User: My target is the protein component of ribonuclease P from Chloroflexota: MRREQRLRHRKDFAAAYRQGRTQGNQFLVVRVRPNGTGVTRFGFVAGKIVGGAVVRNRVKRQLREAARSIPTAAGLDIVIGARKSSAAVDYRKLRQALAALIKRADAAPPGAGPSNGQEQA

My starting design is a 64-residue minibinder: MSKIEKELKQLGEDLAKEIFDVVYEDYQRIKKKYGAGKEPSPEMEKEINELFSMYRKDFDIKPQ

A model of the two together, with the target as the first chain:
């Protein structure tokens, strides 16, 4: 993953957590926020709840590879957090779990427009 | 050590550093909102507990 596609600054992590939309499943939680640029950036976090350092590094590496392979909209800050159960599954399942969350964040079908209240419109 | 301070310490042990730093900033902001150096009010405790609960749920961390 290229350096410009890496979310590194603490302020950007904080903005994603405070202002971003949250999507989650059994394995992962993501927070997604528009960043006002043309480049989508990824942050990967795995706390000690996931396991020891070897396990955390493996899970983060798998998530980086998965994110690289999944089409995403431009201009998003995406923080991908591993839940405890992510340590027990293989790469294929992690990629499927991440792809589902990214698809929901990109498509944002509930945010298709504010005209939902217009009858016959 | 108060119940809130124990839970904050536990979150620092469980969460990734990048995320705990955000939690700690928000915890400090809530404390300032209600006046530093005072015993926690029920309203302050409620806000802090809601903050902690949100992060536990995000990462599927069960309370002790």
């Amino acid at each position: 993953m290229r350096r410009e596609q890496r979310l590194r600054h603490r302020k950007d992590f904080a903005a994603a957590y405070r202002q971003g939309r949250t999507q989650g499943n059994q394995f992962l939680v993501v927070r997604v926020r528009p960043n006002g640029t043309g480049v989508t950036r990824f942050g990967f976090v795995a706390g000690k709840i996931v396991g020891g350092a070897v396990v955390r590094n493996r899970v983060k590496r798998q998530l980086r590879e998965a994110a690289r392979s999944i089409p995403t909209a431009a201009g998003l800050d995406i923080v991908i957090g591993a839940r405890k159960s992510s340590a027990a599954v293989d790469y294929r399942k992690l990629r499927q779990a991440l792809a589902a969350l990214i698809k929901r964040a990109d498509a944002a079908p509930p945010g298709a427009g504010p005209s939902n209240g217009q009858e016959q419109a | 050590m108060s119940k809130i301070e124990k839970e904050l310490k536990q979150l620092g042990e469980d969460l990734a550093k990048e995320i705990f730093d955000v939690v700690y900033e928000d915890y400090q902001r809530i404390k300032k909102k209600y006046g530093a150096g005072k015993e926690p009010s029920p309203e302050m405790e409620k806000e802090i507990n809601e903050l902690f609960s949100m992060y536990r749920k995000d990462f599927d961390i069960k309370p002790q």

Where does it sit?

Reply: Its site spans the target's helical F13, A14, Y17 and I49 and strand residues V29 and V45, bordered by positively charged R10, R18, R31, K48 and R83. All structures and binding effects here are computed, not measured.

User: After the binder mutations M54→E, D58→L and F59→V, does binding go down?

Reply: Yes, predicted binding goes down, and the mutant has no reliable placement. In the binder's third helix, D58 forms a salt bridge with target R31, and F59 rests against target Y17, V29, V45 and G81. Losing the charge and shrinking the ring could both hurt.

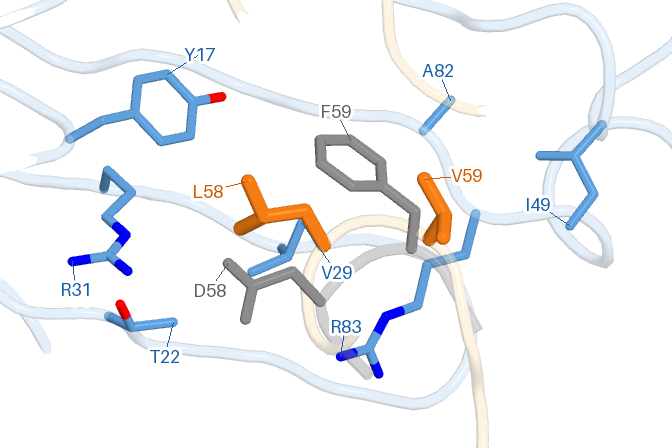
D58→L and F59→V near target Y17, V29 and R31, with old side chains gray, new ones orange and target residues blue. In every panel, a dashed line is a polar contact in that particular model; only those that persist from model to model count as bonds in the text.

User: Would V22→D, E25→N and D58→E improve on the best design so far?

Reply: No, a large predicted setback, with docking uncertain. In the second helix, V22 touches target A14 and E25 pairs with target R18. The mutant puts charge on a nonpolar contact, neutralizes a salt bridge and lengthens residue 58, so blame cannot be divided.

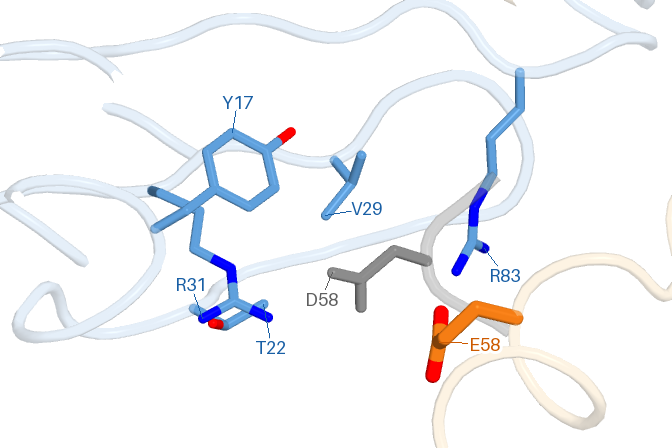
D58→E overlaid on the earlier pose, near target Y17, R31 and R83.

User: Do K9→L, E13→K and D14→L reduce the binder's hold?

Reply: No, the modelled hold becomes firmer, and all three carry forward. In the first helix, L14 keeps the backbone hydrogen bond to target K48, adds one to target I49 and leans on that nonpolar side chain. This is the likeliest contribution, since binder position 9 makes no lasting contact and 13 only grazes target K48.

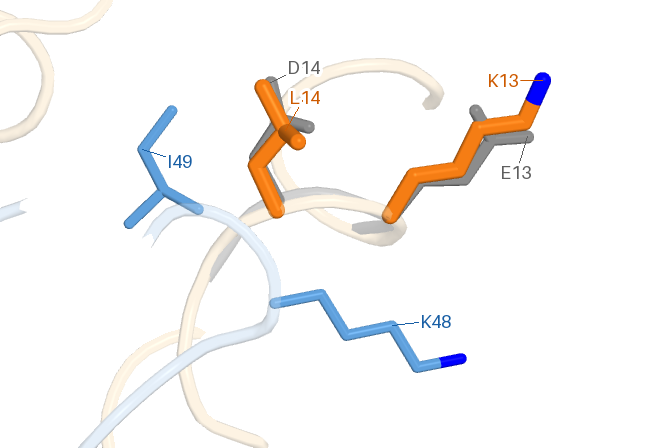
D14→L and E13→K beside target K48 and I49.

User: If we make E18→F, D58→N and D60→M, do we lose affinity?

Reply: Yes, predicted affinity falls sharply, and no dependable pose emerges. Binder E18 lies against target F13 and V45, where a ring may be too bulky. N58 lacks the charge to pair with target R31, while binder D60 has little contact to lose.

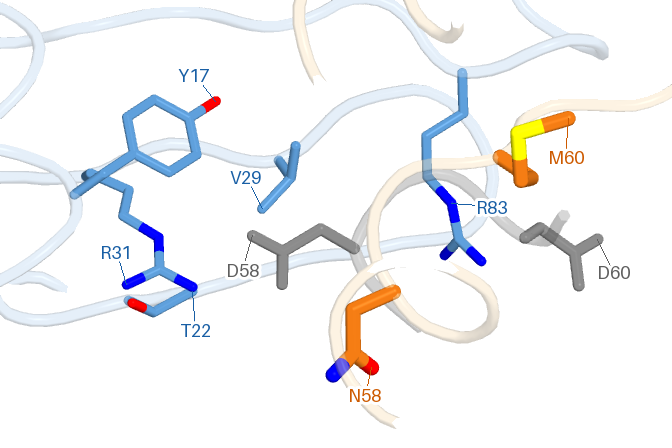
D58→N and D60→M overlaid on the earlier pose, near target R31 and R83.

User: With K13→E, E18→D and K57→D as the only differences, would binding remain the same?

Reply: No, it is expected to decrease. The shorter D18 keeps target F13 but loses V45, and binder position 57 loses its backbone hydrogen bond to target R83. Position 13 still just brushes target K48. Reach at 18 may matter, though it is not tested alone.

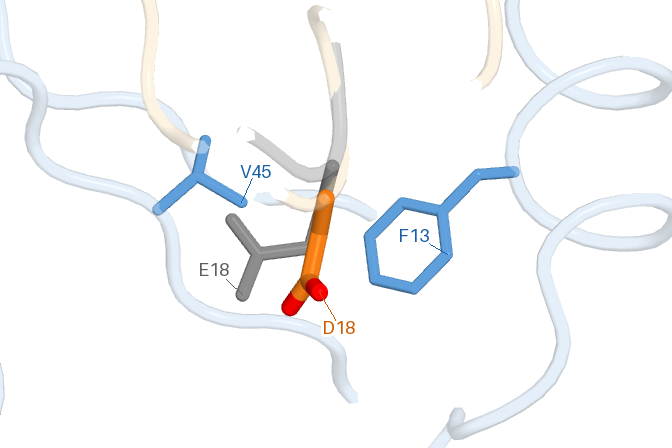
E18→D beside target F13 and V45.

User: Is the L14→G, E25→Q, D58→R mutant predicted to strengthen or weaken binding?

Reply: To weaken it greatly, leaving its position unresolved. Glycine removes the side chain touching target I49, glutamine gives up the salt bridge to target R18, and arginine brings positive charge toward target R31. Any of these could contribute.

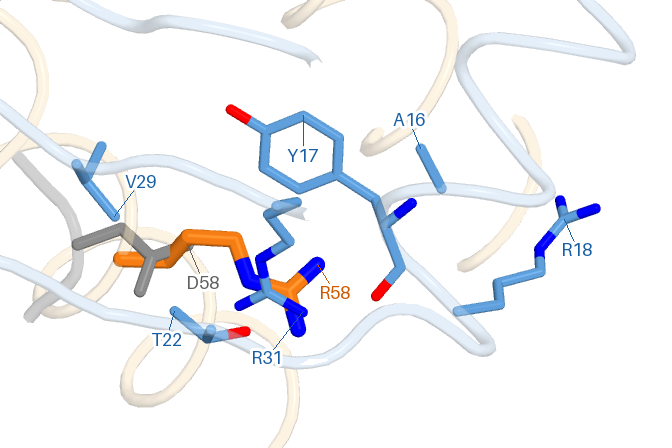
D58→R overlaid on the earlier pose, near target Y17 and R31.

User: Does binding go down after D60→G?

Reply: No, the prediction stays level, so D60 remains. Either residue in this binder loop only skims target R83, suggesting the side chain adds little here.

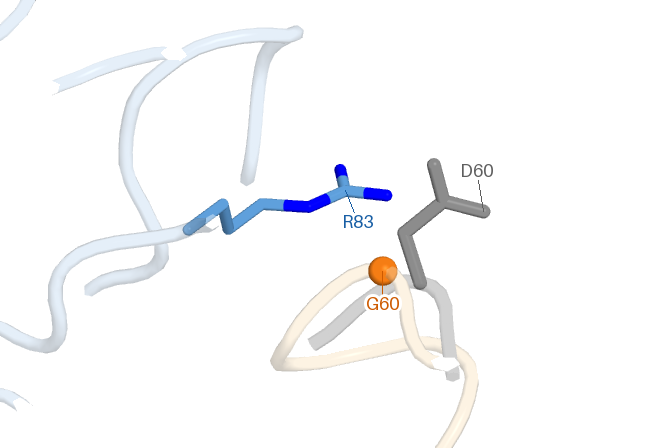
D60→G beside target R83.

User: Would A16→S, V23→L and M54→K be an improvement?

Reply: Yes, a predicted improvement, making this the best design so far. The mutated residues' contacts don't explain it: S16 only grazes target V45, A46 and G47 where alanine rested on V45, L23 has no lasting contact, and K54 approaches the like-charged target R31. The benefit may be indirect, as binder V22 gains target R18 and binder D58 gains a hydrogen bond to target Y17.

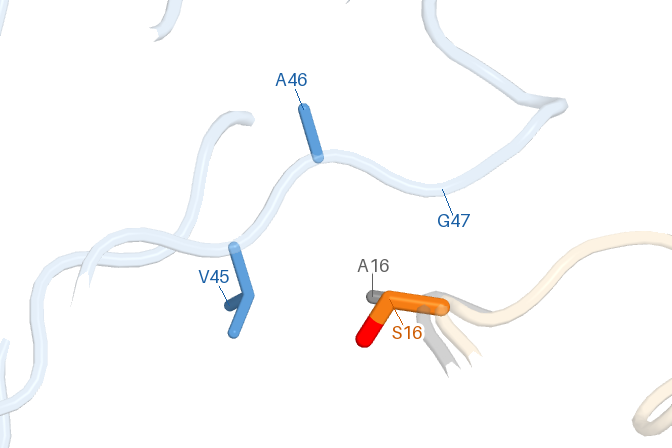
A16→S beside target V45, A46 and G47.

User: Does N49→K loosen the hold?

Reply: No, the computed hold is about the same, and N49 stays. Neither side chain at this third-helix position steadily touches the target.

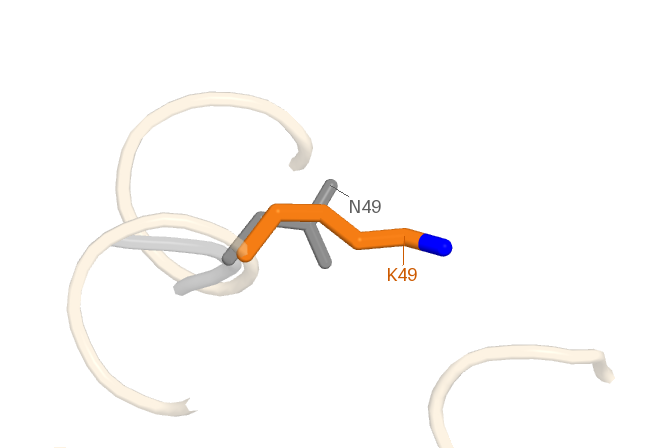
N49→K, with no target residue close enough to draw.

User: Do we lose affinity with Y55→W?

Reply: Yes, predicted affinity falls steeply. Tryptophan still lies against target Y17, and binder F59 picks up target V45, but the V22 contact with target R18 and the D58 hydrogen bond to target Y17 disappear. The larger ring may push neighboring binder residues out of position.

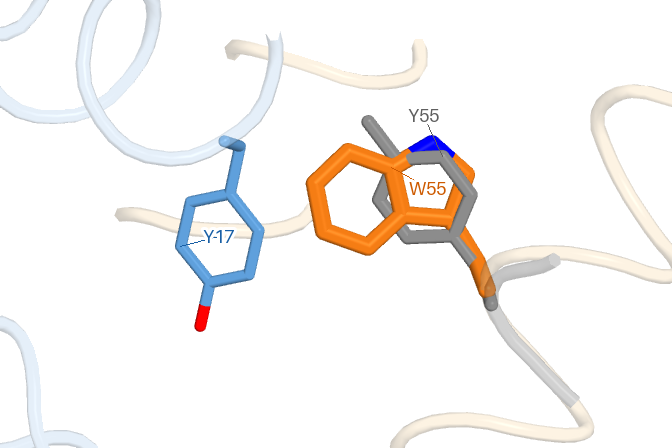
Y55→W beside target Y17.

User: Would binding remain the same with V22→H alone?

Reply: No, it would drop greatly in the model, with no trustworthy placement. Valine nestles among target F13, A14 and R18, a space probably ill-suited to a larger, polar ring.

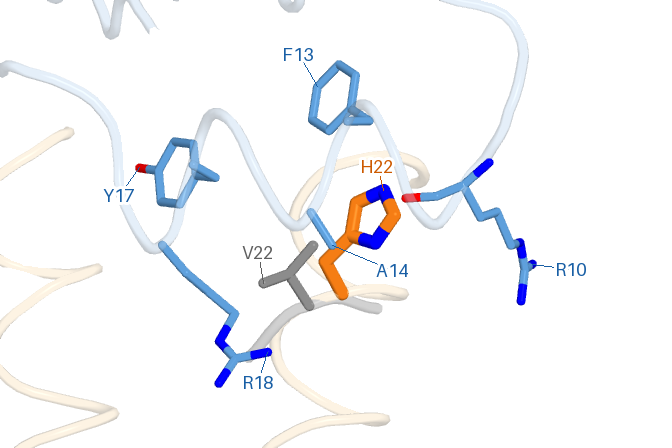
V22→H among target F13, A14, Y17 and R18.

User: Does Y55→V strengthen or weaken binding?

Reply: It is predicted to strengthen it, and this mutant becomes the best design so far. Valine hardly reaches target Y17, but binder V22 and D58 now settle against that ring and F59 gains target V45, although L14 loses its packing against target I49. Together with the tryptophan result, this suggests a smaller residue lets its neighbors fit more closely.

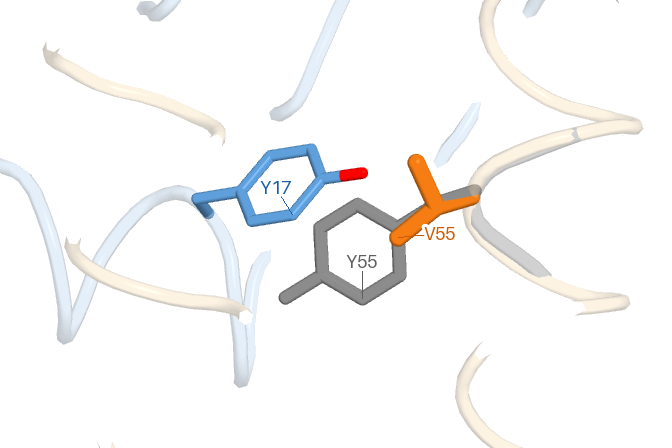
Y55→V beside target Y17.

User: After K57→E, does binding go down?

Reply: No, it stays level in the prediction, so K57 is kept. The mutant gains a backbone hydrogen bond to target R83 while binder D60 loses its salt bridge there, possibly an even trade.

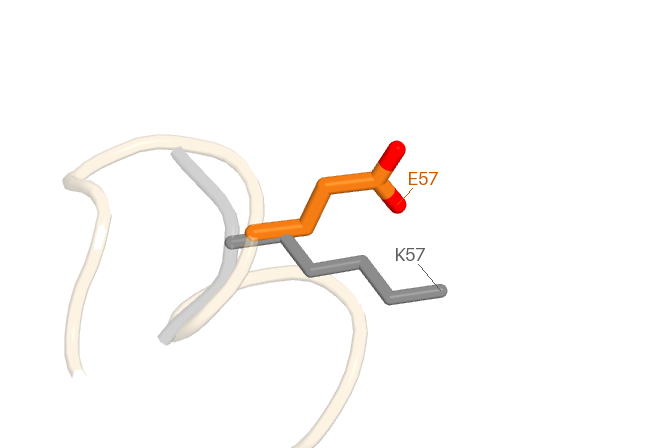
K57→E, with no target residue near enough to show.

User: Would switching to D26→W be an improvement?

Reply: No, a major predicted setback, with the binding arrangement in doubt. From the second helix, D26 forms a salt bridge with target R18. Tryptophan removes that charge and adds bulk, and either could be responsible.

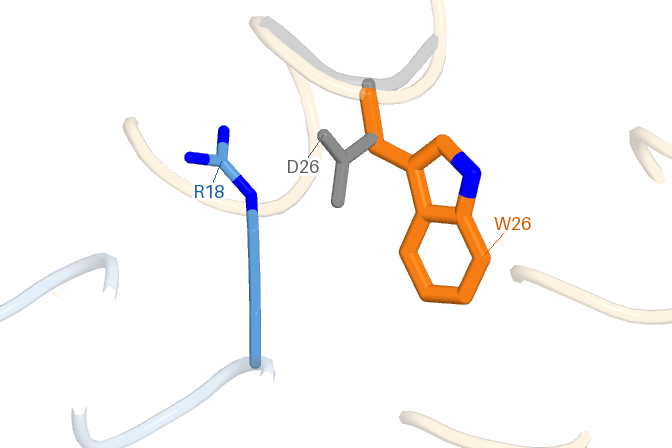
D26→W overlaid on the earlier pose, beside target R18.

User: Do G35→K, N49→E and V55→Y reduce the hold?

Reply: Yes, the modelled hold is reduced. Binder positions 35 and 49 stay clear of the target. Tyrosine regains target Y17, but binder V22 and D58 stop packing there and F59 loses target V45. This reverses the gains from valine, pointing to position 55.

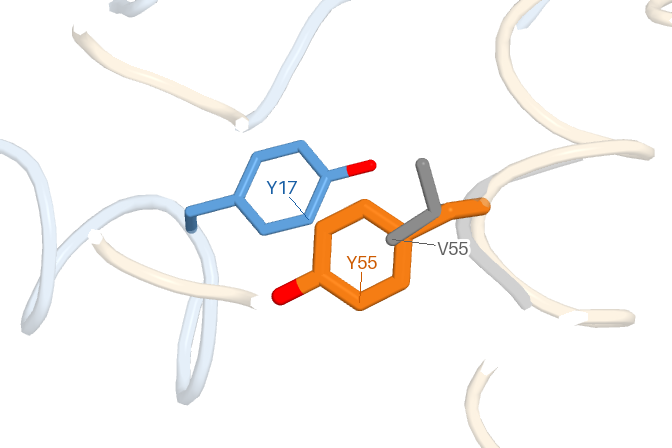
V55→Y beside target Y17.

User: Do V22→I, E25→Q and K54→H cost affinity?

Reply: No, predicted affinity is kept, and the best design so far stands. I22 retains valine's contacts. Q25 trades salt bridges with target R10 and R18 for a hydrogen bond to R18, while H54 removes the like charge near target R31. Binder L14 regains packing against target I49 and D60 loses its salt bridge to target R83, so gains and losses may cancel.

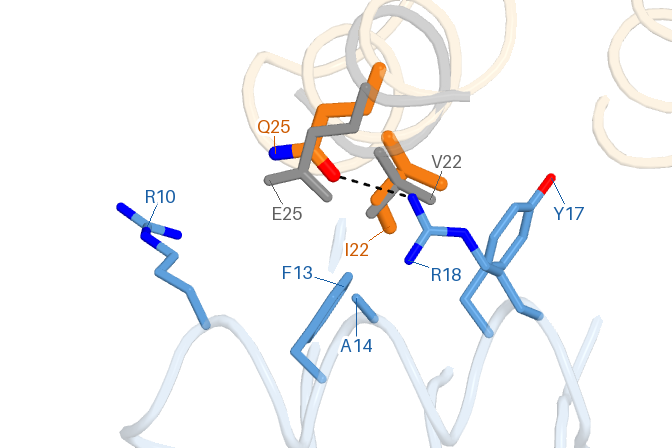
V22→I and E25→Q near target R10, F13, Y17 and R18.

User: Would binding remain the same with L14→F, D58→L and F59→L?

Reply: No, the prediction is much weaker, without a credible pose. L58 cannot hydrogen-bond to target Y17 or pair with R31, L59 replaces a well-surrounded ring, and F14 adds bulk near target K48 and I49. Their separate effects are unknown.

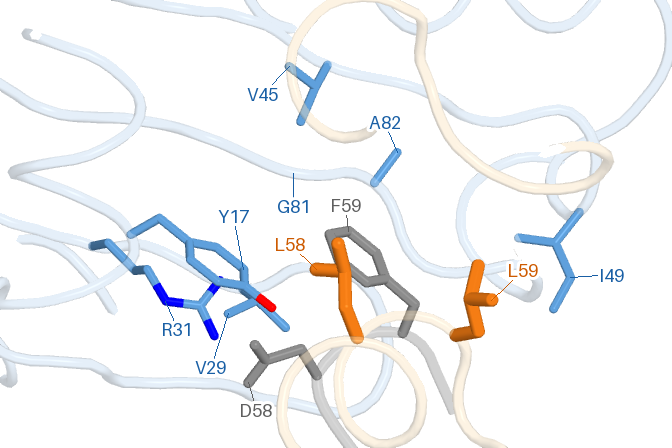
F59→L and D58→L near target Y17, V29, R31 and V45.

User: Which design is best overall?

Reply: The one carrying K9→L, E13→K, D14→L, A16→S, V23→L, M54→K and Y55→V. Its predicted binding is far better than the start's, with a confidently modelled interface.

Its sequence is: MSKIEKELLQLGKLLSKEIFDVLYEDYQRIKKKYGAGKEPSPEMEKEINELFSKVRKDFDIKPQ

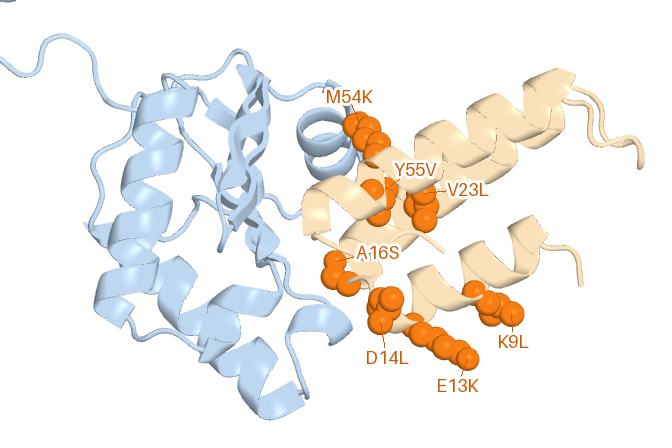
The final complex, with the target pale blue, the binder pale orange and side chains that differ from the start as orange spheres.

User: What does this target want from a binder?

Reply: The predictions favor close nonpolar packing around target F13, Y17 and V45, supplied by binder I19, F59, the long side chain of E18, and valine or isoleucine at 22. A small residue at 55 appears to leave them room. Binder L14 anchors its backbone to target K48 and I49, and I61 covers I49.

Around that core, they favor acids facing arginines: binder D26 for target R18 and D58 for target R31. Every mutant replacing D58 or F59 fares worse, though always alongside other mutations. Binder positions 25, 49, 57 and 60 appear more tolerant. The predictions argue against large rings at 55, histidine at 22 and tryptophan in place of the acid at 26.